Student: The target is a protein adenylyltransferase from Enterobacteriaceae: MNLYLGDTPFCHFARIEEEGNALMQALEQEDYLNGLPREIFIERLSWFYGEINVLHPFRLGNGLTQRIFFEQLAIHAGYLLDWRDVDPAGWSAACQQSAMGDPAPLVAIFRKVVSEARESE

The starting minibinder is: MSEEEEDEEEDELLYRFLLKLGIGSFSRKNGGKPPSPSERKRLEKEARRIVERFERRRERLRRLRRR

In silico complex, binder last:
């Protein structure tokens, strides 16, 4: 769903860019989640993902953009994201609960998704 | 705004975020030093390559989805 702050749809992109830039600034302040113990990394990753989901809950392309970015962020922090066993309905419900202030279901999913990049290899 | 124009703007945003991520990671591994011009170009190519893979995935998924 597009948000209009003026007469054109690209006002929607301009708002997303502003909020996206603010989230990137917050990530930079947290050193892109580097140096965190696994459980703290999972909690912070879940929080950032939940925040950007609120900004972009609406398009398949945007969902893929988020996954690509956070996969790369995780790699740089020493982790891999493995989405293979994530149930789409469960994922959607967890994201909705996070948006309503209960991050626990989303954190539980990410606990299963996150592994260390050099794990047993 | 057309679907193609929205895609281009999102892809540019993703590129900028991936580049910032790559530069930050490079500096962390190199004692806080920024990348040289050639190292920055390498990081830019890496970020662009990721975006190009994503562009192809997004177009394929749109062709599979029907109204």
């Amino acid at each position: 769903m597009n948000l209009y702050l003026g007469d054109t749809p690209f006002c929607h992109f301009a708002r997303i860019e502003e909020e996206g830039n603010a989230l990137m600034q917050a990530l930079e302040q947290e050193d892109y989640l580097n140096g965190l113990p696994r459980e703290i990394f999972i909690e912070r990753l879940s929080w950032f993902y939940g925040e950007i989901n609120v900004l972009h809950p609406f398009r398949l392309g945007n969902g893929l953009t988020q996954r690509i970015f956070f996969e790369q962020l995780a790699i740089h922090a020493g982790y891999l994201l493995d989405w293979r066993d994530v149930d789409p309905a469960g994922w959607s419900a967890a994201c909705q609960q996070s948006a309503m202030g209960d991050p626990a279901p989303l954190v539980a999913i990410f606990r299963k998704v996150v592994s260390e990049a050099r794990e047993s290899e | 705004m057309s679907e193609e124009e929205e895609d281009e703007e999102e892809d540019e945003l993703l590129y900028r975020f991936l580049l910032k991520l790559g530069i930050g990671s490079f500096s962390r591994k190199n004692g806080g030093k920024p990348p040289s011009p050639s190292e920055r170009k390498r990081l830019e190519k890496e970020a662009r390559r990721i975006v190009e893979r994503f562009e192809r995935r997004r177009e394929r998924l749109r062709r599979l989805r029907r109204r």

All structures and binding outcomes here are predictions from modelled complexes, not measurements.

The binder's Arg16 forms a salt bridge with target Glu17, and its Phe17 rests against target Gly20, Met24 and Phe69. What happens to affinity with R16K plus F17D?

Tutor: Predicted affinity falls sharply, and no reliable binding pose emerges. Lysine keeps the positive charge, so aspartate in a hydrophobic patch is the likelier cause, though neither mutation is isolated.

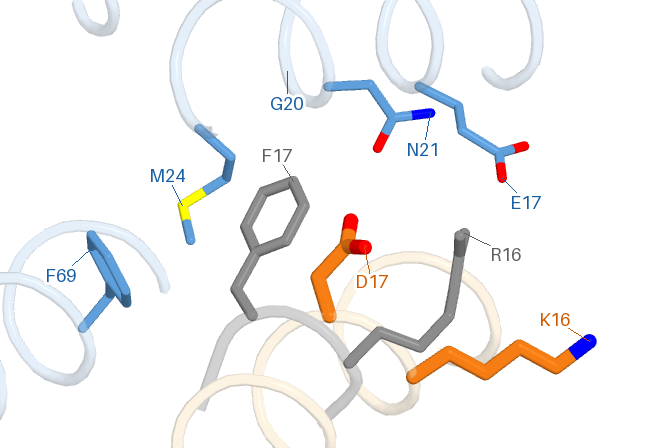
F17D and R16K overlaid on the parent pose near target Glu17, Met24 and Phe69, with old side chains gray, new ones orange and target residues blue. Throughout, dashed lines are the polar contacts of just the one model drawn; the text follows the consensus of the predictions, so the two can differ.

Student: Binder Leu14 touches target Thr65 and Phe69. Does L14F reduce binding?

Tutor: Yes, it reduces predicted binding. The ring adds target Phe58 and Ile68, while binder Arg28 loses its hydrogen bond to target Asn34. The extra bulk may shift the helix.

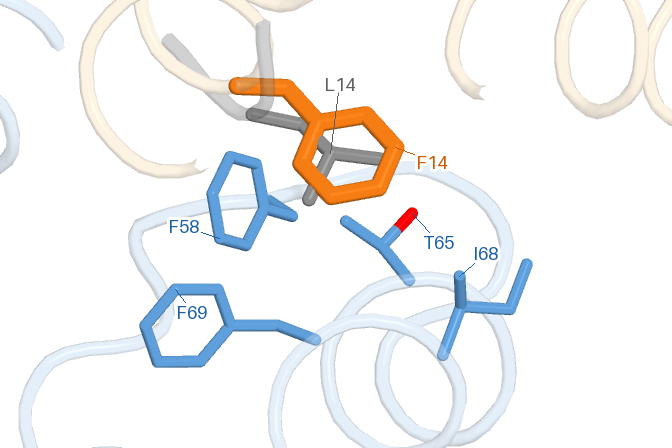
L14F beside target Phe58, Thr65, Ile68 and Phe69.

Student: Ile50, on the binder's second helix, meets target Gln72. Is I50V together with L14F likely to reinforce the interaction?

Tutor: No, it is predicted to be badly undermined, with no convincing complex. This is worse than L14F alone, so the shorter valine may remove needed support.

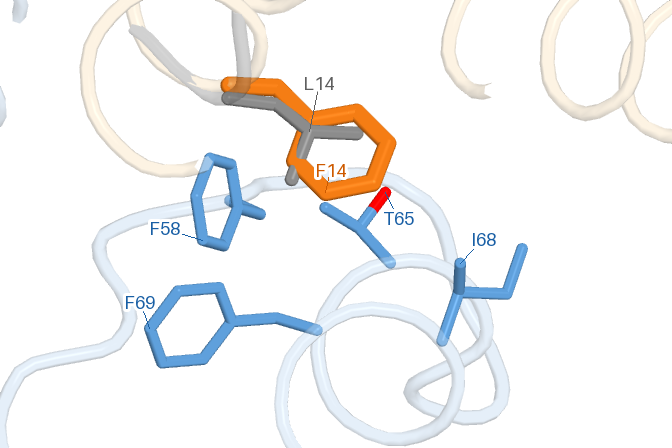
L14F in the double mutant, with target Phe58, Thr65, Ile68 and Phe69.

Student: Binder Leu13 only grazes target Glu17. Should I prioritize L13R?

Tutor: No, expected binding falls. Arginine also just grazes that glutamate, binder Arg16 loses its salt bridge to it, and binder Leu14 leaves target Thr65. The new charge may unsettle its neighbors.

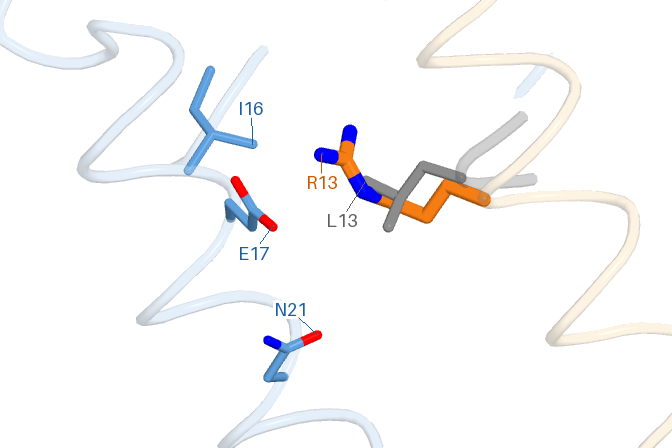
L13R near target Ile16, Glu17 and Asn21.

Student: Binder Glu6 pairs with target Arg59, and binder Phe17 sits against target Met24 and Phe69. Is binding better after E6F with F17D, or not?

Tutor: It's predicted to be much worse, with no dependable pose. Both mutants containing F17D fare this way, which casts suspicion on the aspartate, although losing the salt bridge may contribute.

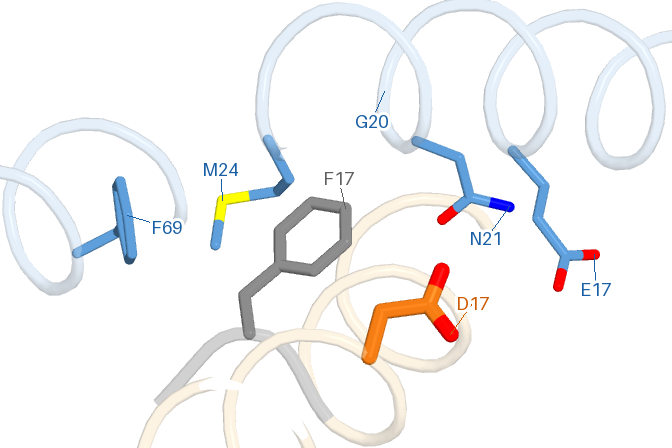
F17D overlaid on the parent pose near target Gly20, Met24 and Phe69.

Student: Binder Arg28 makes a salt bridge with target Asp31 and hydrogen bonds to its backbone and to target Asn34. Does R28N give stronger binding than the parent sequence?

Tutor: No, modelled binding weakens greatly, and the binder's placement becomes uncertain. Asparagine is neutral and probably too short to maintain that network.

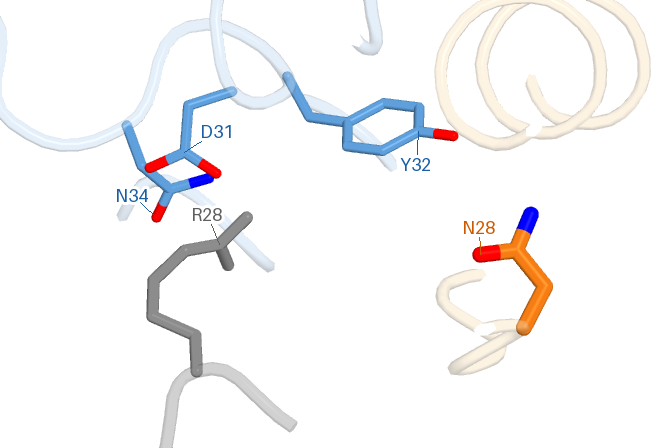
R28N overlaid on the parent pose near target Asp31, Tyr32 and Asn34.

Student: Binder Lys20 lies against target Met24. What does K20N do to affinity?

Tutor: Computed affinity falls. Asparagine gives up that contact and only brushes target Tyr32, suggesting that lysine's long carbon chain is useful here.

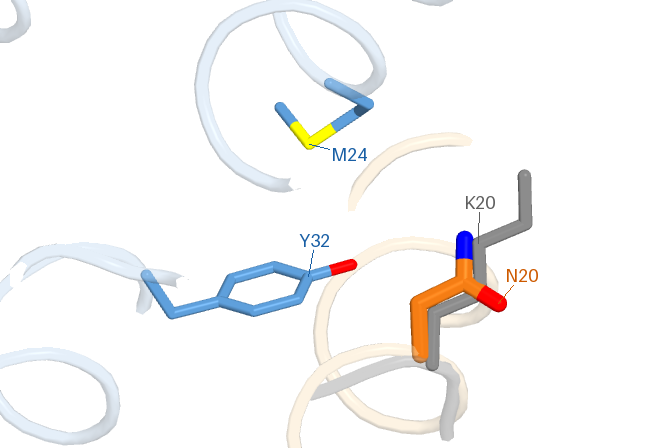
K20N beside target Met24 and Tyr32.

Student: Binder Glu9 touches target Phe13, binder Glu10 bonds to target Arg59 and Asn62, and binder Phe54 covers target Leu64, Thr65 and Ile68. Do E9D, E10N and F54L, plus R28S opposite target Asp31, reduce binding?

Tutor: Yes, severely in the prediction, which finds no settled pose. Removing salt bridges at both binder Glu10 and Arg28 is a plausible cause, but the four effects can't be separated.

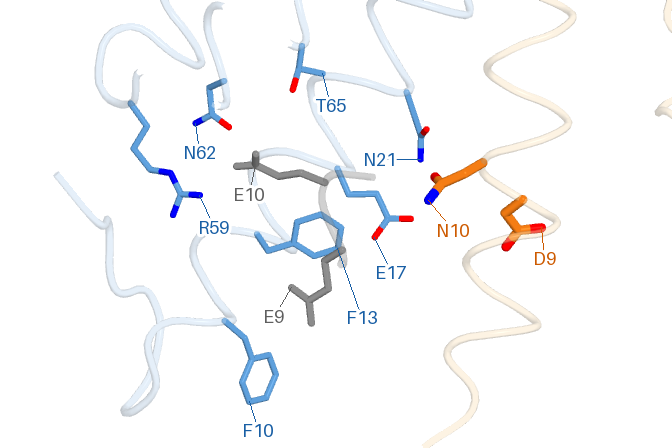
E10N and E9D overlaid on the parent pose near target Phe13, Arg59 and Asn62.

Student: Is F17M, replacing the ring against target Gly20, Met24 and Phe69, likely to reinforce the interaction?

Tutor: Yes, reinforcement is predicted, and this mutant becomes the parent sequence. Methionine keeps target Met24 and Phe69, while binder Leu14 gains target Ile68. A flexible hydrophobic chain may let the helix seat better.

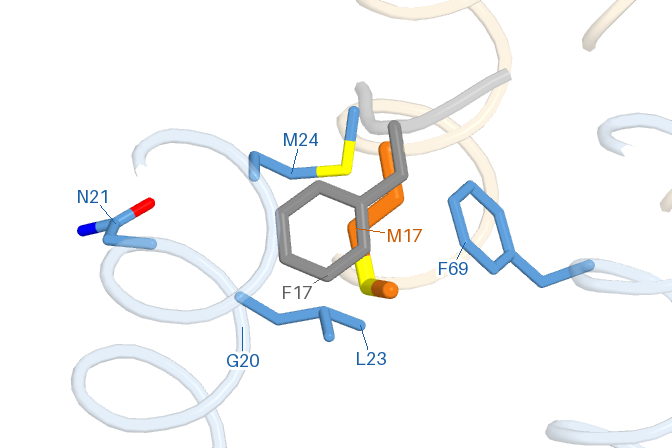
F17M among target Gly20, Met24 and Phe69.

Student: Binder Glu9 leans on target Phe13. Should I prioritize E9N?

Tutor: There's no particular reason to; predicted binding is about unchanged. Asparagine hardly reaches that ring, and binder Leu14 loses target Ile68, apparently at little cost.

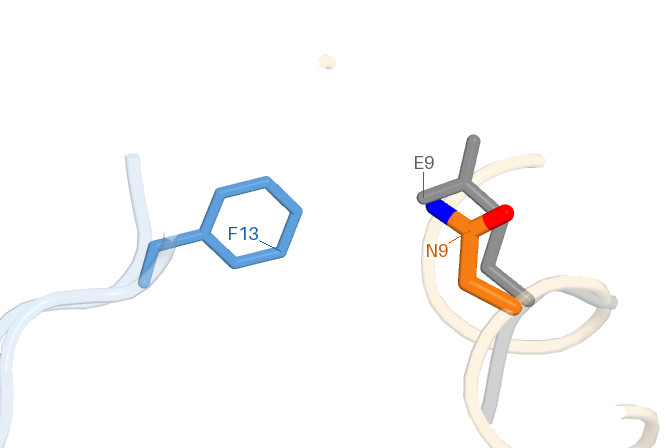
E9N beside target Phe13.

Student: And is binding better after E9Q, at that same contact with target Phe13?

Tutor: Not better; it's essentially unchanged in the prediction. Glutamine preserves the contact, so the negative charge seems dispensable.

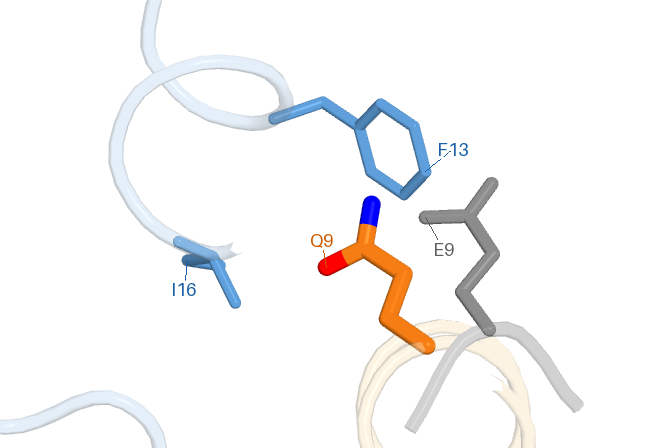
E9Q near target Phe13 and Ile16.

Student: Does K20P, replacing the lysine against target Met24, strengthen binding?

Tutor: No, computed binding weakens drastically, leaving no trustworthy pose. Proline lacks the backbone hydrogen that helices rely on and probably distorts the binder's first helix.

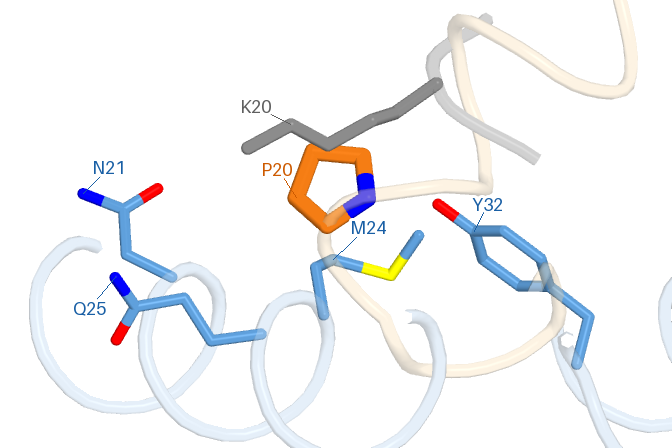
K20P overlaid on the parent pose near target Asn21, Met24 and Tyr32.

Student: Binder Leu18 nestles against target Phe69 and Gln72. What happens to affinity with L18F?

Tutor: Predicted affinity drops steeply, and no clear binding arrangement remains. As at binder position 14, a ring may be too bulky for a space that suits leucine.

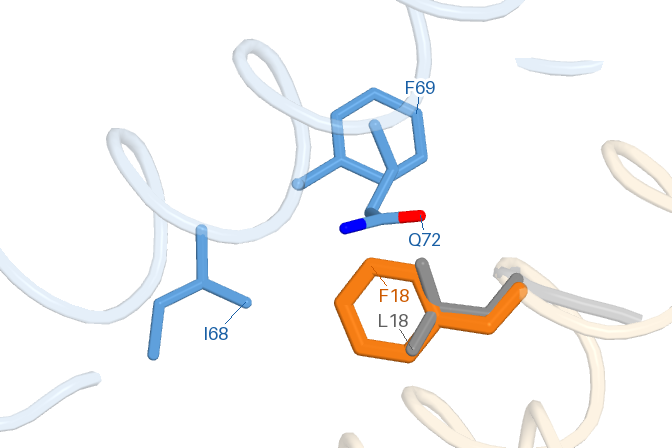
L18F near target Ile68, Phe69 and Gln72.

Student: Binder Glu9 contacts target Phe13, and binder Gly22 scarcely meets target His76. Do E9F and G22F reduce binding?

Tutor: No, they increase predicted binding, and both join the parent sequence. Binder Phe9 contacts target Phe13, Ile16 and Glu17, while binder Phe22 lies against target Gln72 and His76. Both rings plausibly cover exposed surface, so neither gets sole credit.

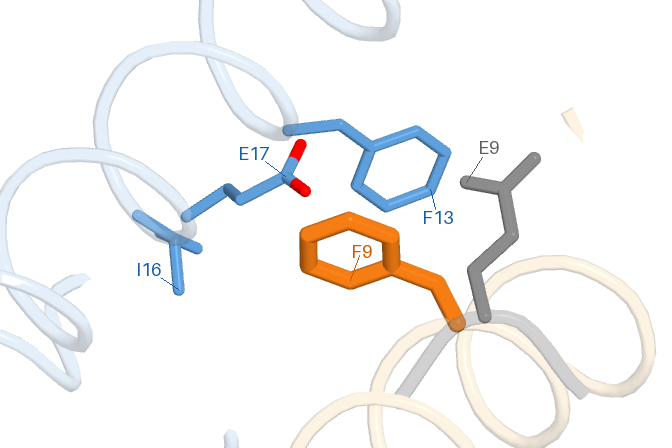
E9F beside target Phe13, Ile16 and Glu17.

Student: Binder Arg28 still holds target Asp31 and Asn34. Is R28D likely to reinforce the interaction?

Tutor: No, it is expected to be undermined. The aspartate sits near target Asp31, probably replacing attraction with repulsion. Binder Lys29 gains a hydrogen bond to the backbone of target His76, apparently too little to compensate.

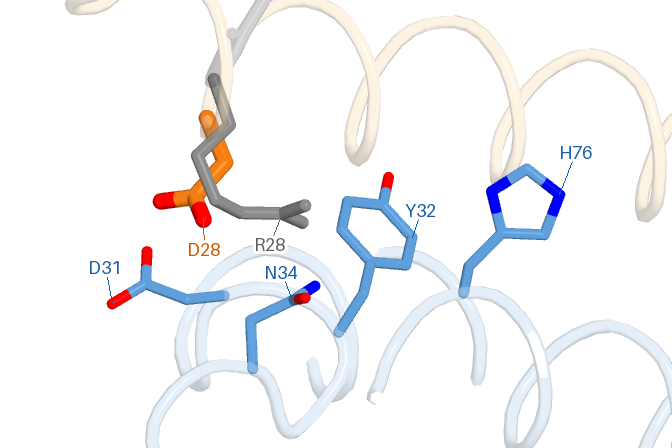
R28D with target Asp31, Asn34 and His76.

Student: Binder Lys20 touches target Met24, and binder Arg57 touches target Leu64. Should I prioritize K20R with R57Q?

Tutor: Not especially; modelled binding stays about level. Both contacts survive, and the new arginine adds a hydrogen bond to target Asn21 and a salt bridge to target Glu28.

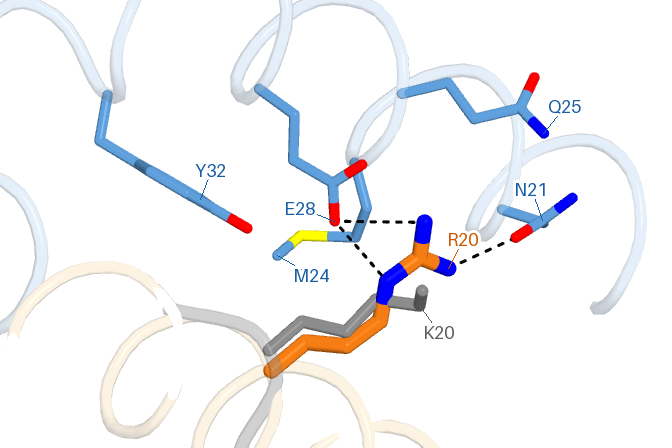
K20R in the double mutant, near target Asn21, Met24 and Glu28.

Student: Is binding better with only K20R at that target Met24 contact?

Tutor: No, the prediction is again about unchanged, so the parent sequence keeps lysine. The same polar bonds appear, perhaps merely repaying the cost of displacing water.

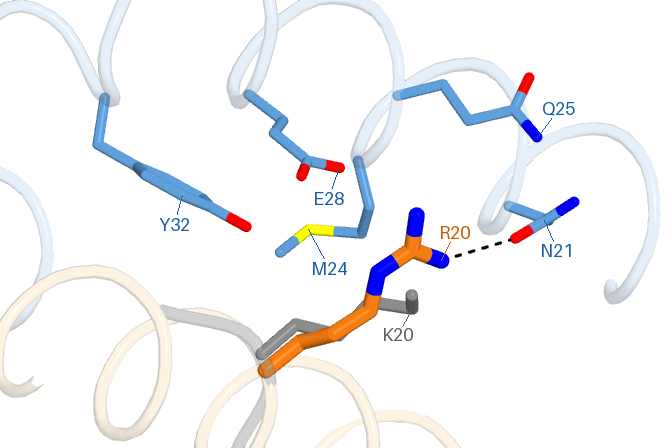
K20R alone, near target Asn21, Met24 and Glu28.

Student: Binder Phe54 covers target Leu64, Thr65 and Ile68. Does F54A combined with K20R bind more strongly than the parent sequence?

Tutor: Yes, stronger binding is predicted, and both are kept. Alanine only skims target Leu64 and Ile68, binder Arg58 gains target Gly61, and binder Glu6 loses its salt bridge. Binder Arg20 contacts target Asn21 and Met24. Since K20R alone is neutral, F54A appears decisive, at least in this pairing. The contacts don't readily explain why; perhaps the second helix settles more comfortably.

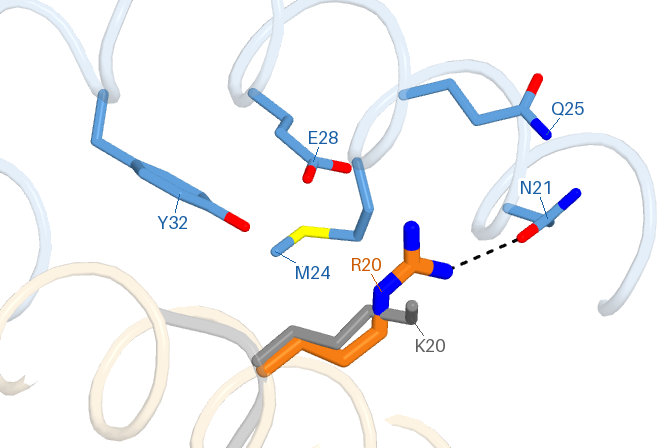
K20R in the mutant carrying F54A, near target Asn21, Met24 and Glu28.

Student: Binder Asp11, Lys29 and Lys45 have no lasting target contact, while binder Arg57 meets target Leu64. What happens to affinity with D11N, K29R, K45R and R57Q?

Tutor: Predicted affinity rises, and all four are carried forward. Binder Gln57 keeps target Leu64, binder Arg29 brushes target His76, and the other two still make no steady contact. Binder Leu13 now reaches target Pro57, and binder Arg58 hydrogen bonds to target Thr65. The benefit may be indirect and can't be assigned to one mutation.

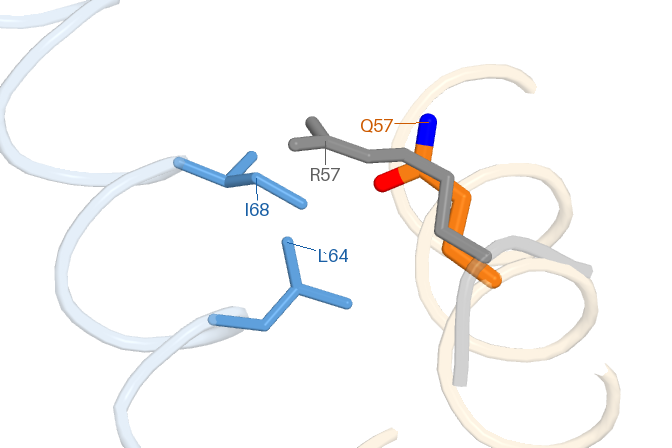
R57Q beside target Leu64 and Ile68.

Student: Which design is best overall?

Tutor: The one carrying E9F, D11N, F17M, K20R, G22F, K29R, K45R, F54A and R57Q, which is predicted to bind far better than the start: MSEEEEDEFENELLYRMLLRLFIGSFSRRNGGKPPSPSERKRLEREARRIVERAERQRERLRRLRRR

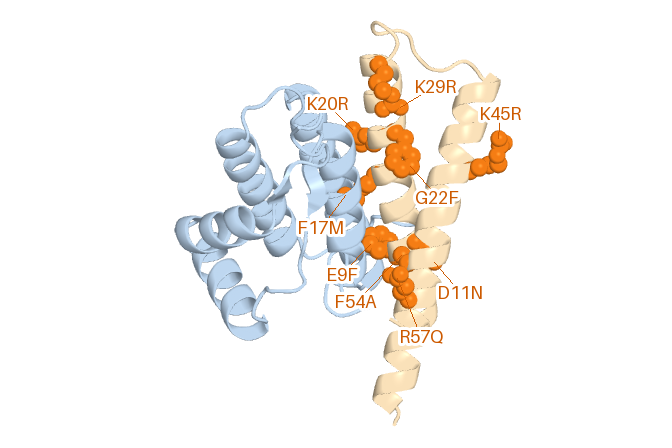
The final complex, with the target pale blue, the binder pale orange and side chains that differ from the start as orange spheres.

Student: What does this target want from a binder?

Tutor: The predictions favor a hydrophobic face on the first helix, with binder Leu14, Met17, Leu18 and Leu21 gathered around target Phe69. They also favor phenylalanines at binder positions 9 and 22, introduced as a pair, facing target Phe13 and His76. Binder position 20 suits a long lysine or arginine over target Met24, and position 28 suits arginine opposite target Asp31. On the binder's second helix, they favor keeping Ile50 and, alongside Arg20, a small alanine at 54.

They disfavor phenylalanine at binder positions 14 and 18, arginine at 13, proline or asparagine at 20, short or acidic replacements for Arg28, and probably aspartate at 17.